The target is a thioredoxin family protein from the Telluria group.

Target sequence: MNDTIETGFGPTFYHDGCSTCLQIADIFGRLMPGLAIVDLSKDAARIAEAEMLGVSVLPCLVADGEVLPVSQHSMLSELAEGAH

Starting antibody Fv, with VH and VL each numbered sequentially: VH: DVQLQESGPSLVKPSQTLSLTCSVTGDSITSSAWSWIRKFPGNRLEYMGYVNSEGGAKYNPSLKSRISITRDTSKNQYYLDLNSVTTEDTATYYCANLLLKYWGQGTLVTVSA VL: DIVLTQSPATLSVTPGNSVSLSCRASQSIDERLHWYQQKSHESPRLLIKYASTLLSGIPSRFSGSGSGTDFTLSINSVETEDFGMYFCQQRNNGRVTFGGGTKLEIK

Folding the sequences together gives this model.
């Protein structure tokens, strides 16, 4: 098993909750059934995890041990305030 | 402020399972992800893995066949289980938040016959 | 895994003098390098995140620099409370590794 995709983790799309990111997330969700879509504006508990995995620009797809920026809309660092 | 405290046995025999508890106060464990780290004699630090806010875990590949990190949200605790230990697993074990800003005090676990 | 090599292993200094501690990564990690202090019988304390960002409450005599593979922690005018172990740490691509440490001791 790859060390970047472990039990309980599958392909995940991270975004900042803006209208552009929501449109992109909708497209990916339709094309990739079973994709986990994480809105970091609503799920602050996952910001540190995105940072740990190497996400820096949003929206970003993490799959098969790869960190794949989809667009350069925003920076994760702008959301990383107050992470535990 | 978030505070973390390790607890568990200080002595474990070879081939047994090392089991530790981290008690978290000052925040809910579902609000973040939480890590285990160990420090060997000679000052070498090793990151062991984490459990995320959804209960999923990711492990250091060097430990993957022996390690389990789990949690109990009702007790606000998370756990380390390390199977089939040898004397080379003797270390000070720390719990910490995911990004390693808040650390417990550490607990020394000795693996000896 | 990314190997972090710290040098020197031991650094002896008279309080009041300045020092620099080195951390070299086996491949580029951009600015994803963090510095910790660990004194005897204490847990590690985060000093600097992302190569150069000083944490709140850390004295301004501490500073960090570098990017890519070569990183430096500087302590301007070392005080007696600064003696102890210093570790660098990286977490690029979800893999966390630490350097072997530099012991800062009184000369």
């Amino acid at each position: 098993m790859n060390d970047t995709i472990e039990t309980g983790f599958g392909p995940t799309f991270y975004h900042d909750g803006c209208s552009t990111c929501l449109q992109i997330a909708d497209i990916f969700g339709r094309l990739m059934p079973g994709l986990a879509i994480v809105d970091l504006s609503k799920d602050a508990a996952r910001i540190a995890e995105a940072e740990m995995l190497g996400v820096s620009v949003l929206p970003c797809l993490v799959a098969d041990g790869e960190v794949l920026p989809v667009s350069q809309h925003s920076m994760l660092s702008e959301l990383a305030e107050g992470a535990h | 402020d978030v505070q973390l405290q390790e607890s568990g046995p200080s002595l474990v025999k070879p081939s047994q399972t090392l089991s530790l508890t981290c008690s978290v106060t000052g925040d809910s464990i579902t609000s973040s992800a939480w890590s285990w780290i160990r420090k060997f004699p000679g000052n070498r630090l090793e990151y062991m893995g984490y459990v995320n806010s959804e209960g999923g875990a990711k492990y250091n590949p060097s430990l993957k066949s022996r390690i389990s990190i789990t949690r109990d949200t009702s007790k606000n605790q998370y756990y380390l289980d390390l199977n089939s230990v040898t004397t080379e697993d003797t270390a000070t074990y720390y719990c910490a938040n995911l990004l390693l800003k808040y650390w417990g005090q550490g607990t020394l676990v000795t693996v000896s016959a | 895994d990314i190997v972090l090599t710290q040098s020197p292993a031991t650094l002896s200094v008279t309080p009041g003098n300045s020092v620099s501690l080195s951390c070299r990564a086996s491949q580029s990690i951009d600015e994803r390098l963090h510095w910790y202090q660990q004194k005897s019988h204490e847990s590690p304390r985060l000093l600097i995140k992302y190569a150069s960002t000083l944490l709140s409450g850390i004295p301004s005599r501490f500073s960090g620099s570098g990017s890519g593979t070569d990183f430096t922690l500087s302590i301007n005018s070392v005080e007696t409370e600064d003696f102890g172990m210093y570790f660098c740490q990286q977490r690029n691509n979800g893999r966390v590794t630490f350097g072997g440490g530099t012991k800062l001791e009184i000369k």

Every structure and effect described here comes from computational prediction, and none has been measured.

## Design 1

Should I prioritize VH L98A with VH L99F when choosing which binders to make?

Result: No, deprioritize it; predicted binding falls sharply. In the template, here the starting antibody, both CDR-H3 leucines rest against target A48 and M52, with L98 also reaching E49 and L99 reaching E51. The variant cannot be placed reliably on the target. Alanine may leave a hollow and phenylalanine may crowd this helix, but their effects cannot be separated.

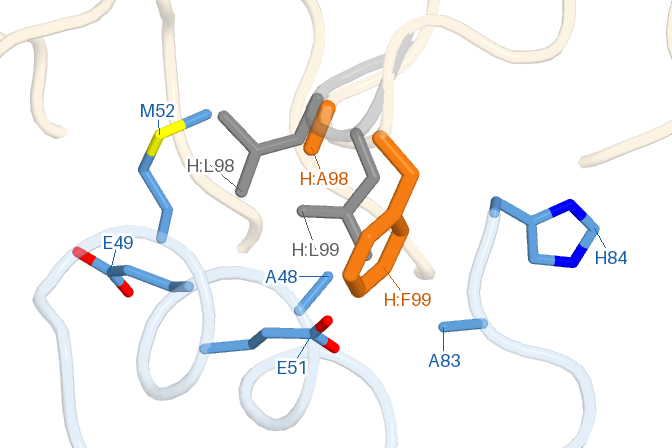
VH L98A and L99F are laid onto the earlier pose near target A48, E49, E51 and M52, with old side chains gray, new ones orange and target residues blue. These views use one predicted model apiece and draw its polar contacts as dashes; the description keeps to bonds found in a majority of the models.

## Design 2

What, is the predicted binding consequence of VH N52V?

Result: Decline, and a large one. VH N52, in CDR-H2, hydrogen-bonds to target E49 and lies against both E49 and F9. With valine, the model finds no convincing arrangement of the complex. Valine's side chain cannot donate a hydrogen bond, so the likely cost is leaving the E49 carboxylate short of a partner.

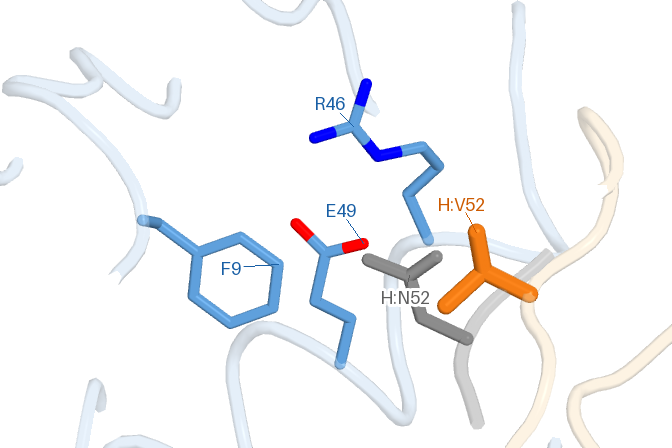
VH N52V is shown with target F9, R46 and E49.

## Design 3

Is the variant with VH S31N and VH L98W expected to bind more tightly than the template?

Result: No; predicted binding is much weaker. VH S31, in CDR-H1, only grazes target A45 and H84, whereas L98 sits against A48, E49 and M52. The variant's placement is too uncertain to describe new contacts. Tryptophan may be too bulky for the leucine's space, although S31N could also contribute.

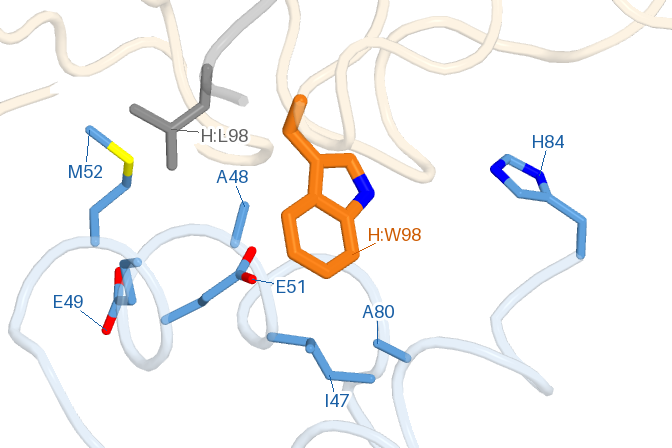
VH L98W is shown with target A48, E49, E51 and M52.

## Design 4

Is predicted binding impaired by VH Y50K with VL R32F?

Result: Yes, severely impaired. VH Y50 lies against target E49 and hydrogen-bonds to it, while VL R32, in CDR-L1, hydrogen-bonds to the backbone of target G54. No dependable binding mode emerges after the mutations. Lysine could in principle pair with glutamate but lacks tyrosine's flat ring, and phenylalanine cannot replace arginine's hydrogen bond. Either loss might matter.

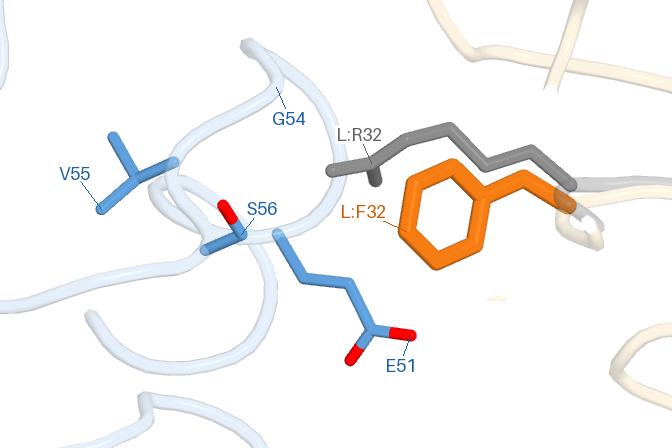
VL R32F is laid onto the earlier pose near target E51, G54, V55 and S56.

## Design 5

Should I prioritize VH G56N for making and testing?

Result: No particular reason; predicted binding is about the same. Glycine at this CDR-H2 position only brushes target F9, and asparagine makes fuller contact with it. There seems to be room for a side chain, but this extra contact brings no clear benefit. The template keeps glycine.

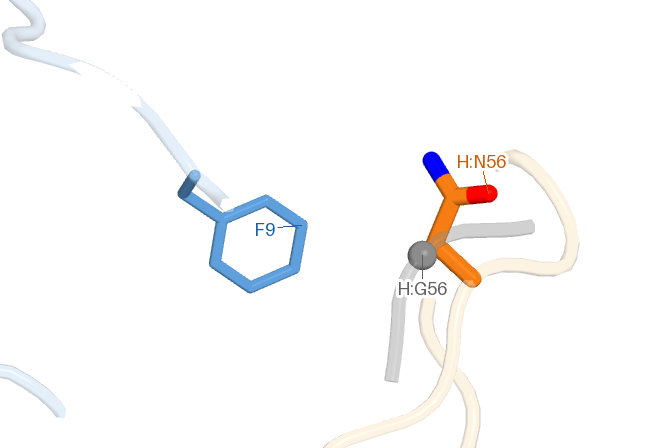
VH G56N is shown beside target F9.

## Design 6

What is the predicted effect of VH Y59L on binding?

Result: None. VH Y59, at the end of CDR-H2, has only a glancing contact with target E6, and leucine has no consistent contact with the target. The tyrosine appears to contribute little directly, and the template stays as it is.

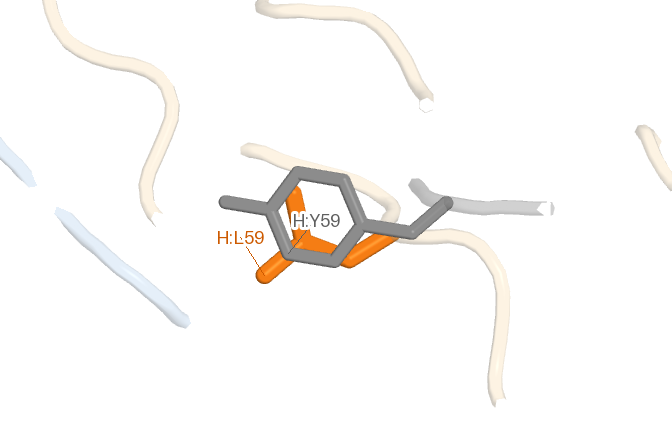
VH Y59L is shown, with no target residue near enough to draw.

## Design 7

Does the variant with VH G56R and VL N93L bind more tightly than the template in the prediction?

Result: Yes, it is predicted to bind more tightly. VL N93, in CDR-L3, only skims target M52, L53 and G54. Leucine settles against target T7, G65 and V67, and its backbone hydrogen-bonds to that of L53. VH R56 meanwhile rests against target F9.

A nonpolar side chain plausibly suits the surface around V67 better than an amide does. Reaching F9 did little in design 5, which points toward the leucine, but arginine is not tested alone. Both mutations enter the template.

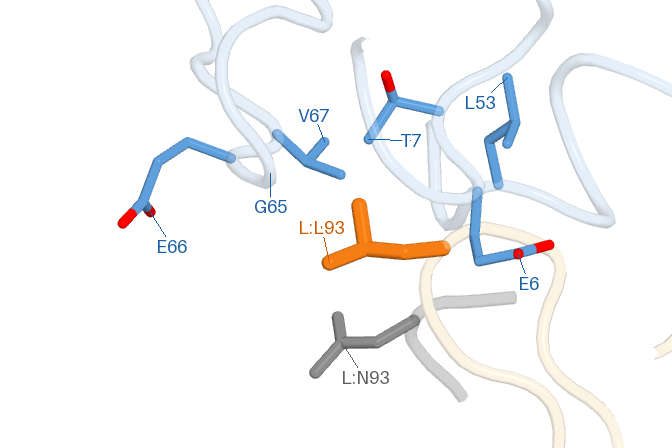
VL N93L is shown with target T7, L53, G65 and V67.

## Design 8

Is binding expected to be impaired by VH L98I?

Result: Not at all; the prediction is that it's enhanced. Isoleucine touches the same target residues as leucine: A48, E49 and M52. Nearby, VH Y50 and N52 regain the close contact with E49 seen in the starting antibody. Isoleucine keeps leucine's size and nonpolar character but branches nearer the backbone, which may fit the helix better and help its neighbors settle. I98 is carried forward.

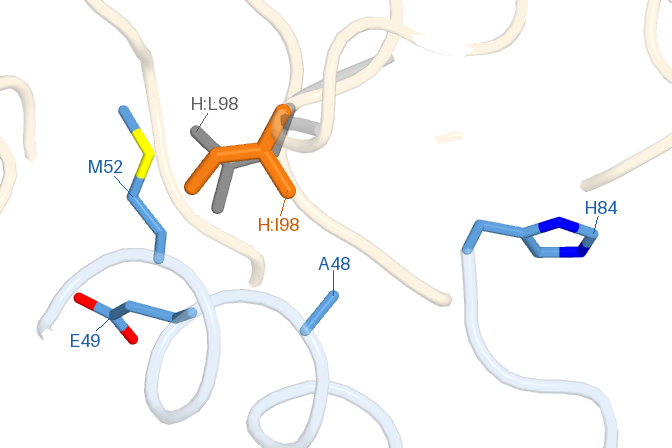
VH L98I is shown with target A48, E49 and M52.

## Design 9

Should I prioritize VH S53R when choosing which binders to make?

Result: No, deprioritize it; computed binding drops steeply. The small CDR-H2 serine sits against target A45, and with arginine the model cannot settle on a bound position. Although target D43 offers a negative charge nearby, arginine may be too long for this spot or be repelled by target R46.

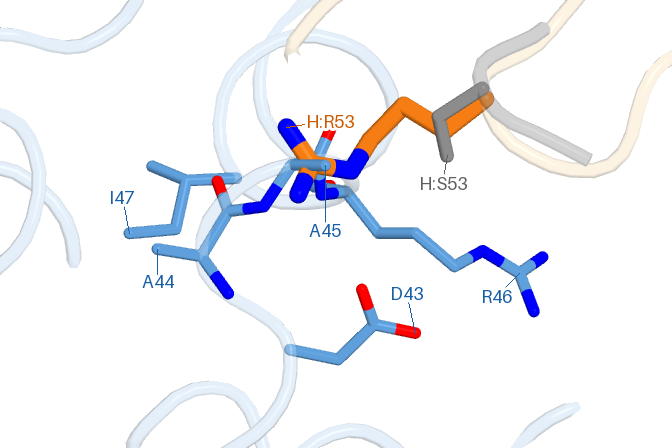
VH S53R is laid onto the earlier pose near target D43, A45 and R46.

## Design 10

What verdict describes the predicted binding consequence of VH S53N with VH N97V?

Result: None. Asparagine at VH 53 keeps the contact with target A45, adds one with R46 and hydrogen-bonds to D43. In CDR-H3, V97 reaches target H84, where N97 had no lasting target contact. A modest, neutral side chain seems acceptable at 53, but the contacts do not explain why these additions bring no gain. Neither mutation is kept.

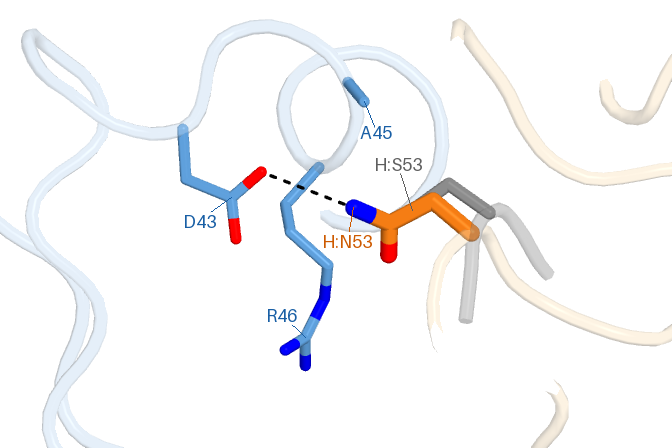
VH S53N is shown with target D43, A45 and R46.

## Design 11

Is VH Y59L expected to bind more tightly than the present template?

Result: Yes, it binds more tightly in the prediction, and L59 joins the template. The tyrosine now just grazes target I5, and leucine again makes no regular target contact, so the contacts do not explain the gain. The same mutation was neutral in design 6, before VH G56R, VH L98I and VL N93L. Its effect may be indirect and depend on that background.

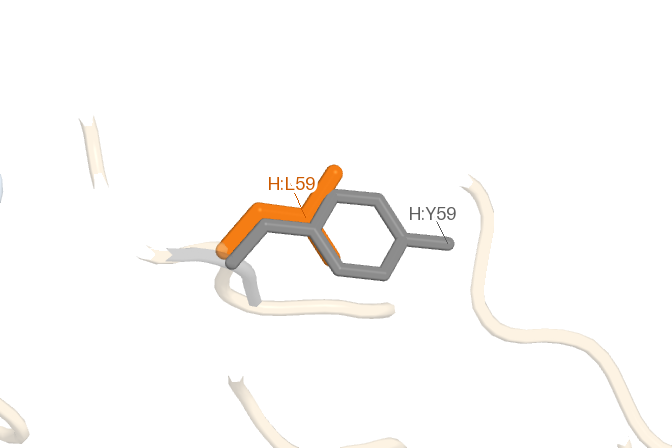
VH Y59L is shown in this background, with no target residue close enough to draw.

## Design 12

Is modelled binding impaired by VH K58E with VL R91I?

Result: Yes, heavily impaired. VH K58, in CDR-H2, hydrogen-bonds to the backbone of target E6 and T7 and lies against T7 and F9; glutamate retains only the F9 contact. In CDR-L3, VL I91 still touches target M52 but cannot form arginine's salt bridge with E51. VH Y50 also loses its hydrogen bond to target E49, and both Y50 and N52 lose close contact with that residue.

Removing two positive charges and adding a negative one probably suits this acidic surface poorly, though each mutation's share is unknown.

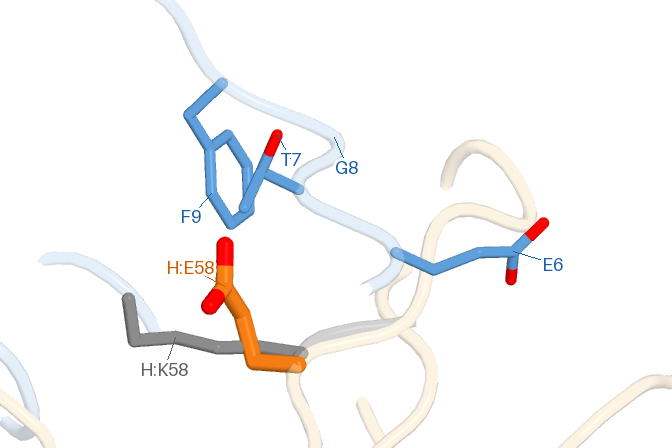
VH K58E is shown with target E6, T7, G8 and F9.

## Design 13

Should I prioritize VH L100F for making and testing?

Result: No particular reason; expected binding is essentially unchanged. VH L100, in CDR-H3, has no persistent target contact, whereas phenylalanine reaches target M52. However, the salt bridge between VL R91 and target E51 disappears. Aromatic rings often sit well against methionine, so a gain may be offsetting a loss. The template keeps leucine.

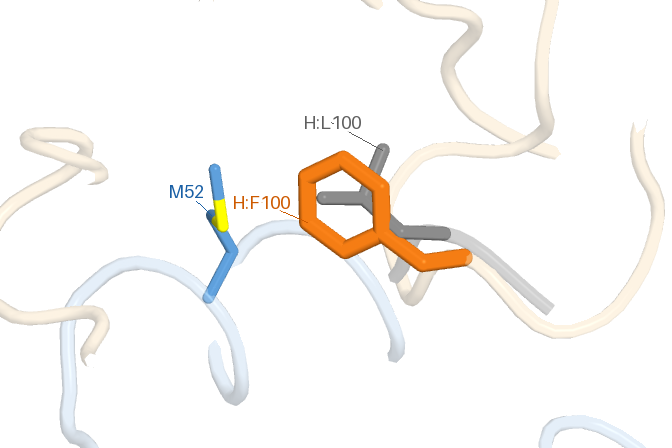
VH L100F is shown beside target M52.

## Design 14

What is the predicted binding consequence of VH K58R with VL N92F?

Result: Improvement. VL N92, in CDR-L3, makes only faint contact with target M52 and L53, while phenylalanine lies against G54 and V67. Its neighbor VL L93 gains a backbone-to-backbone hydrogen bond with M52. VH R58 keeps the positive charge and the contact with target F9 but gives up lysine's bonds to the E6 and T7 backbone. VH Y47 also loses contact with M52.

Fuller nonpolar coverage around V67 may outweigh these losses, but neither mutation is tested alone. Both are carried forward.

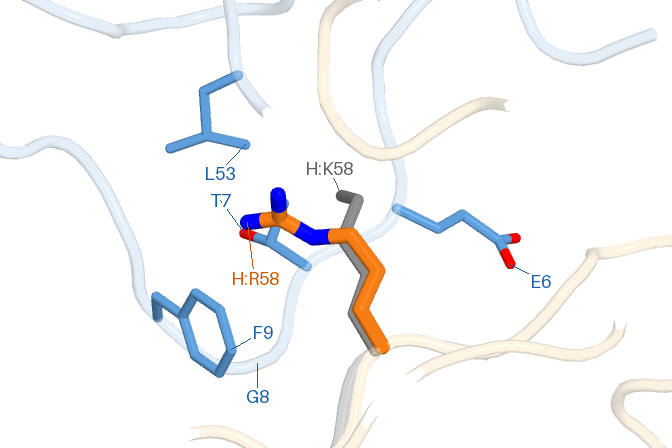
VH K58R is shown with target E6, T7, F9 and L53.

## Design 15

Is the variant with VH S53D and VL L93N predicted to bind more tightly than the template?

Result: No; binding is computed to be far weaker. VH D53 touches target A45 and R46 but puts a negative charge near D43 and E49. Returning VL 93 to asparagine leaves just a trace of contact with target G65, giving up I5, V67 and the backbone hydrogen bonds to M52 and L53. VL F92 also slips away from target G54, although VL R32 regains its hydrogen bond there. Charge repulsion and lost nonpolar contact are both plausible causes.

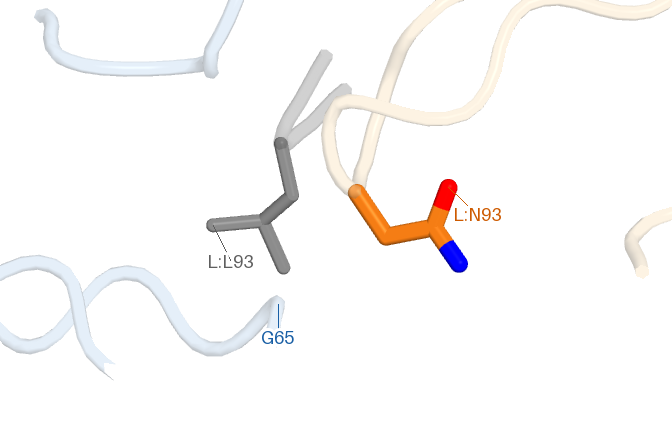
VL L93N is shown near target G65, with the old binder laid onto the new pose.

## Design 16

Is predicted binding impaired by VH T30I with VH L99Y?

Result: Yes, greatly impaired. VH T30, in CDR-H1, only brushes target A45, and isoleucine has no stable target contact. VH Y99 keeps leucine's contact with target A48 but leaves E51 and M52, instead touching H84 and hydrogen-bonding to the A44 backbone.

The binder shifts: VL R32 gains a salt bridge with target E51, while VH N52 and S53 lose close contact with E49 and A45, respectively. As in design 1, an aromatic ring at 99 may fit poorly, though both designs carry another mutation.

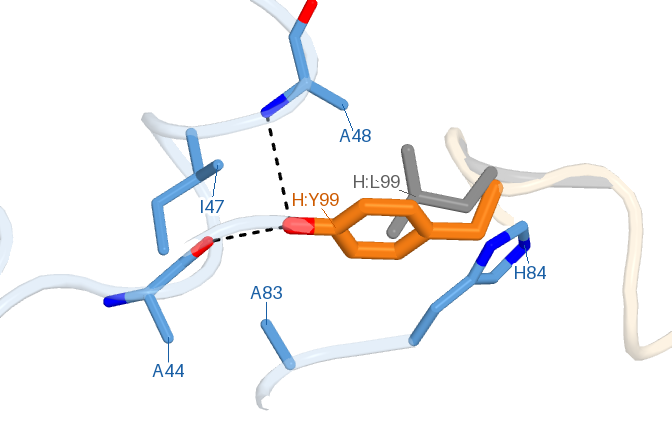
VH L99Y is shown near target A44, A48 and H84, with the old binder laid onto the new pose.

## What the target wants

The best overall is design 14, with a confidently modelled interface and far better predicted binding than the starting antibody. It carries VH G56R, K58R, Y59L and L98I, plus VL N92F and N93L.

Its sequence is: VH: DVQLQESGPSLVKPSQTLSLTCSVTGDSITSSAWSWIRKFPGNRLEYMGYVNSEGRARLNPSLKSRISITRDTSKNQYYLDLNSVTTEDTATYYCANILLKYWGQGTLVTVSA VL: DIVLTQSPATLSVTPGNSVSLSCRASQSIDERLHWYQQKSHESPRLLIKYASTLLSGIPSRFSGSGSGTDFTLSINSVETEDFGMYFCQQRFLGRVTFGGGTKLEIK

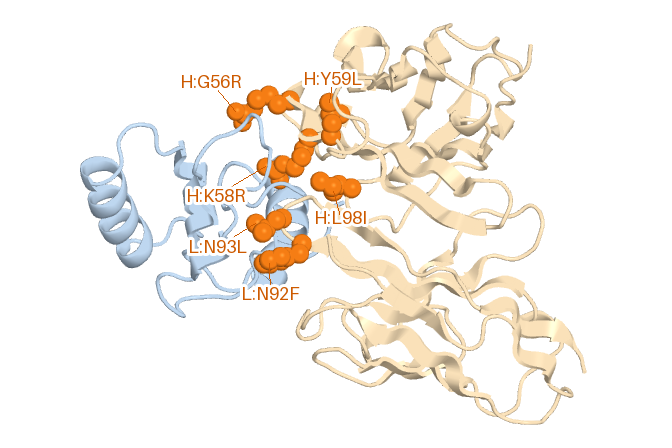
The whole final complex is shown with the target pale blue, the binder pale orange and side chains that differ from the start as orange spheres.

The predictions favor medium-sized aliphatic side chains against the target helix at A48 and M52, supplied by VH I98 and L99. They also favor polar partners for that helix's glutamates: VH Y50 and N52 for E49, and VL Y50 and R91 for E51.

Beside the helix, the favored designs cover the surface around target V67 with nonpolar VL F92 and L93, while the CDR-L3 backbone bonds to M52 and L53. Arginines at VH 56 and 58 rest on target F9, though their individual value is unknown. VH 53, facing A45, appears to suit a small, neutral residue.

The predictions argue against charge at VH 53 and loss of the hydrogen-bond donor at VH 52. With less certainty, because these mutations come paired with others, they disfavor aromatic rings at VH 98 or 99, alanine at VH 98, and loss of positive charge at VH 58 and VL 91.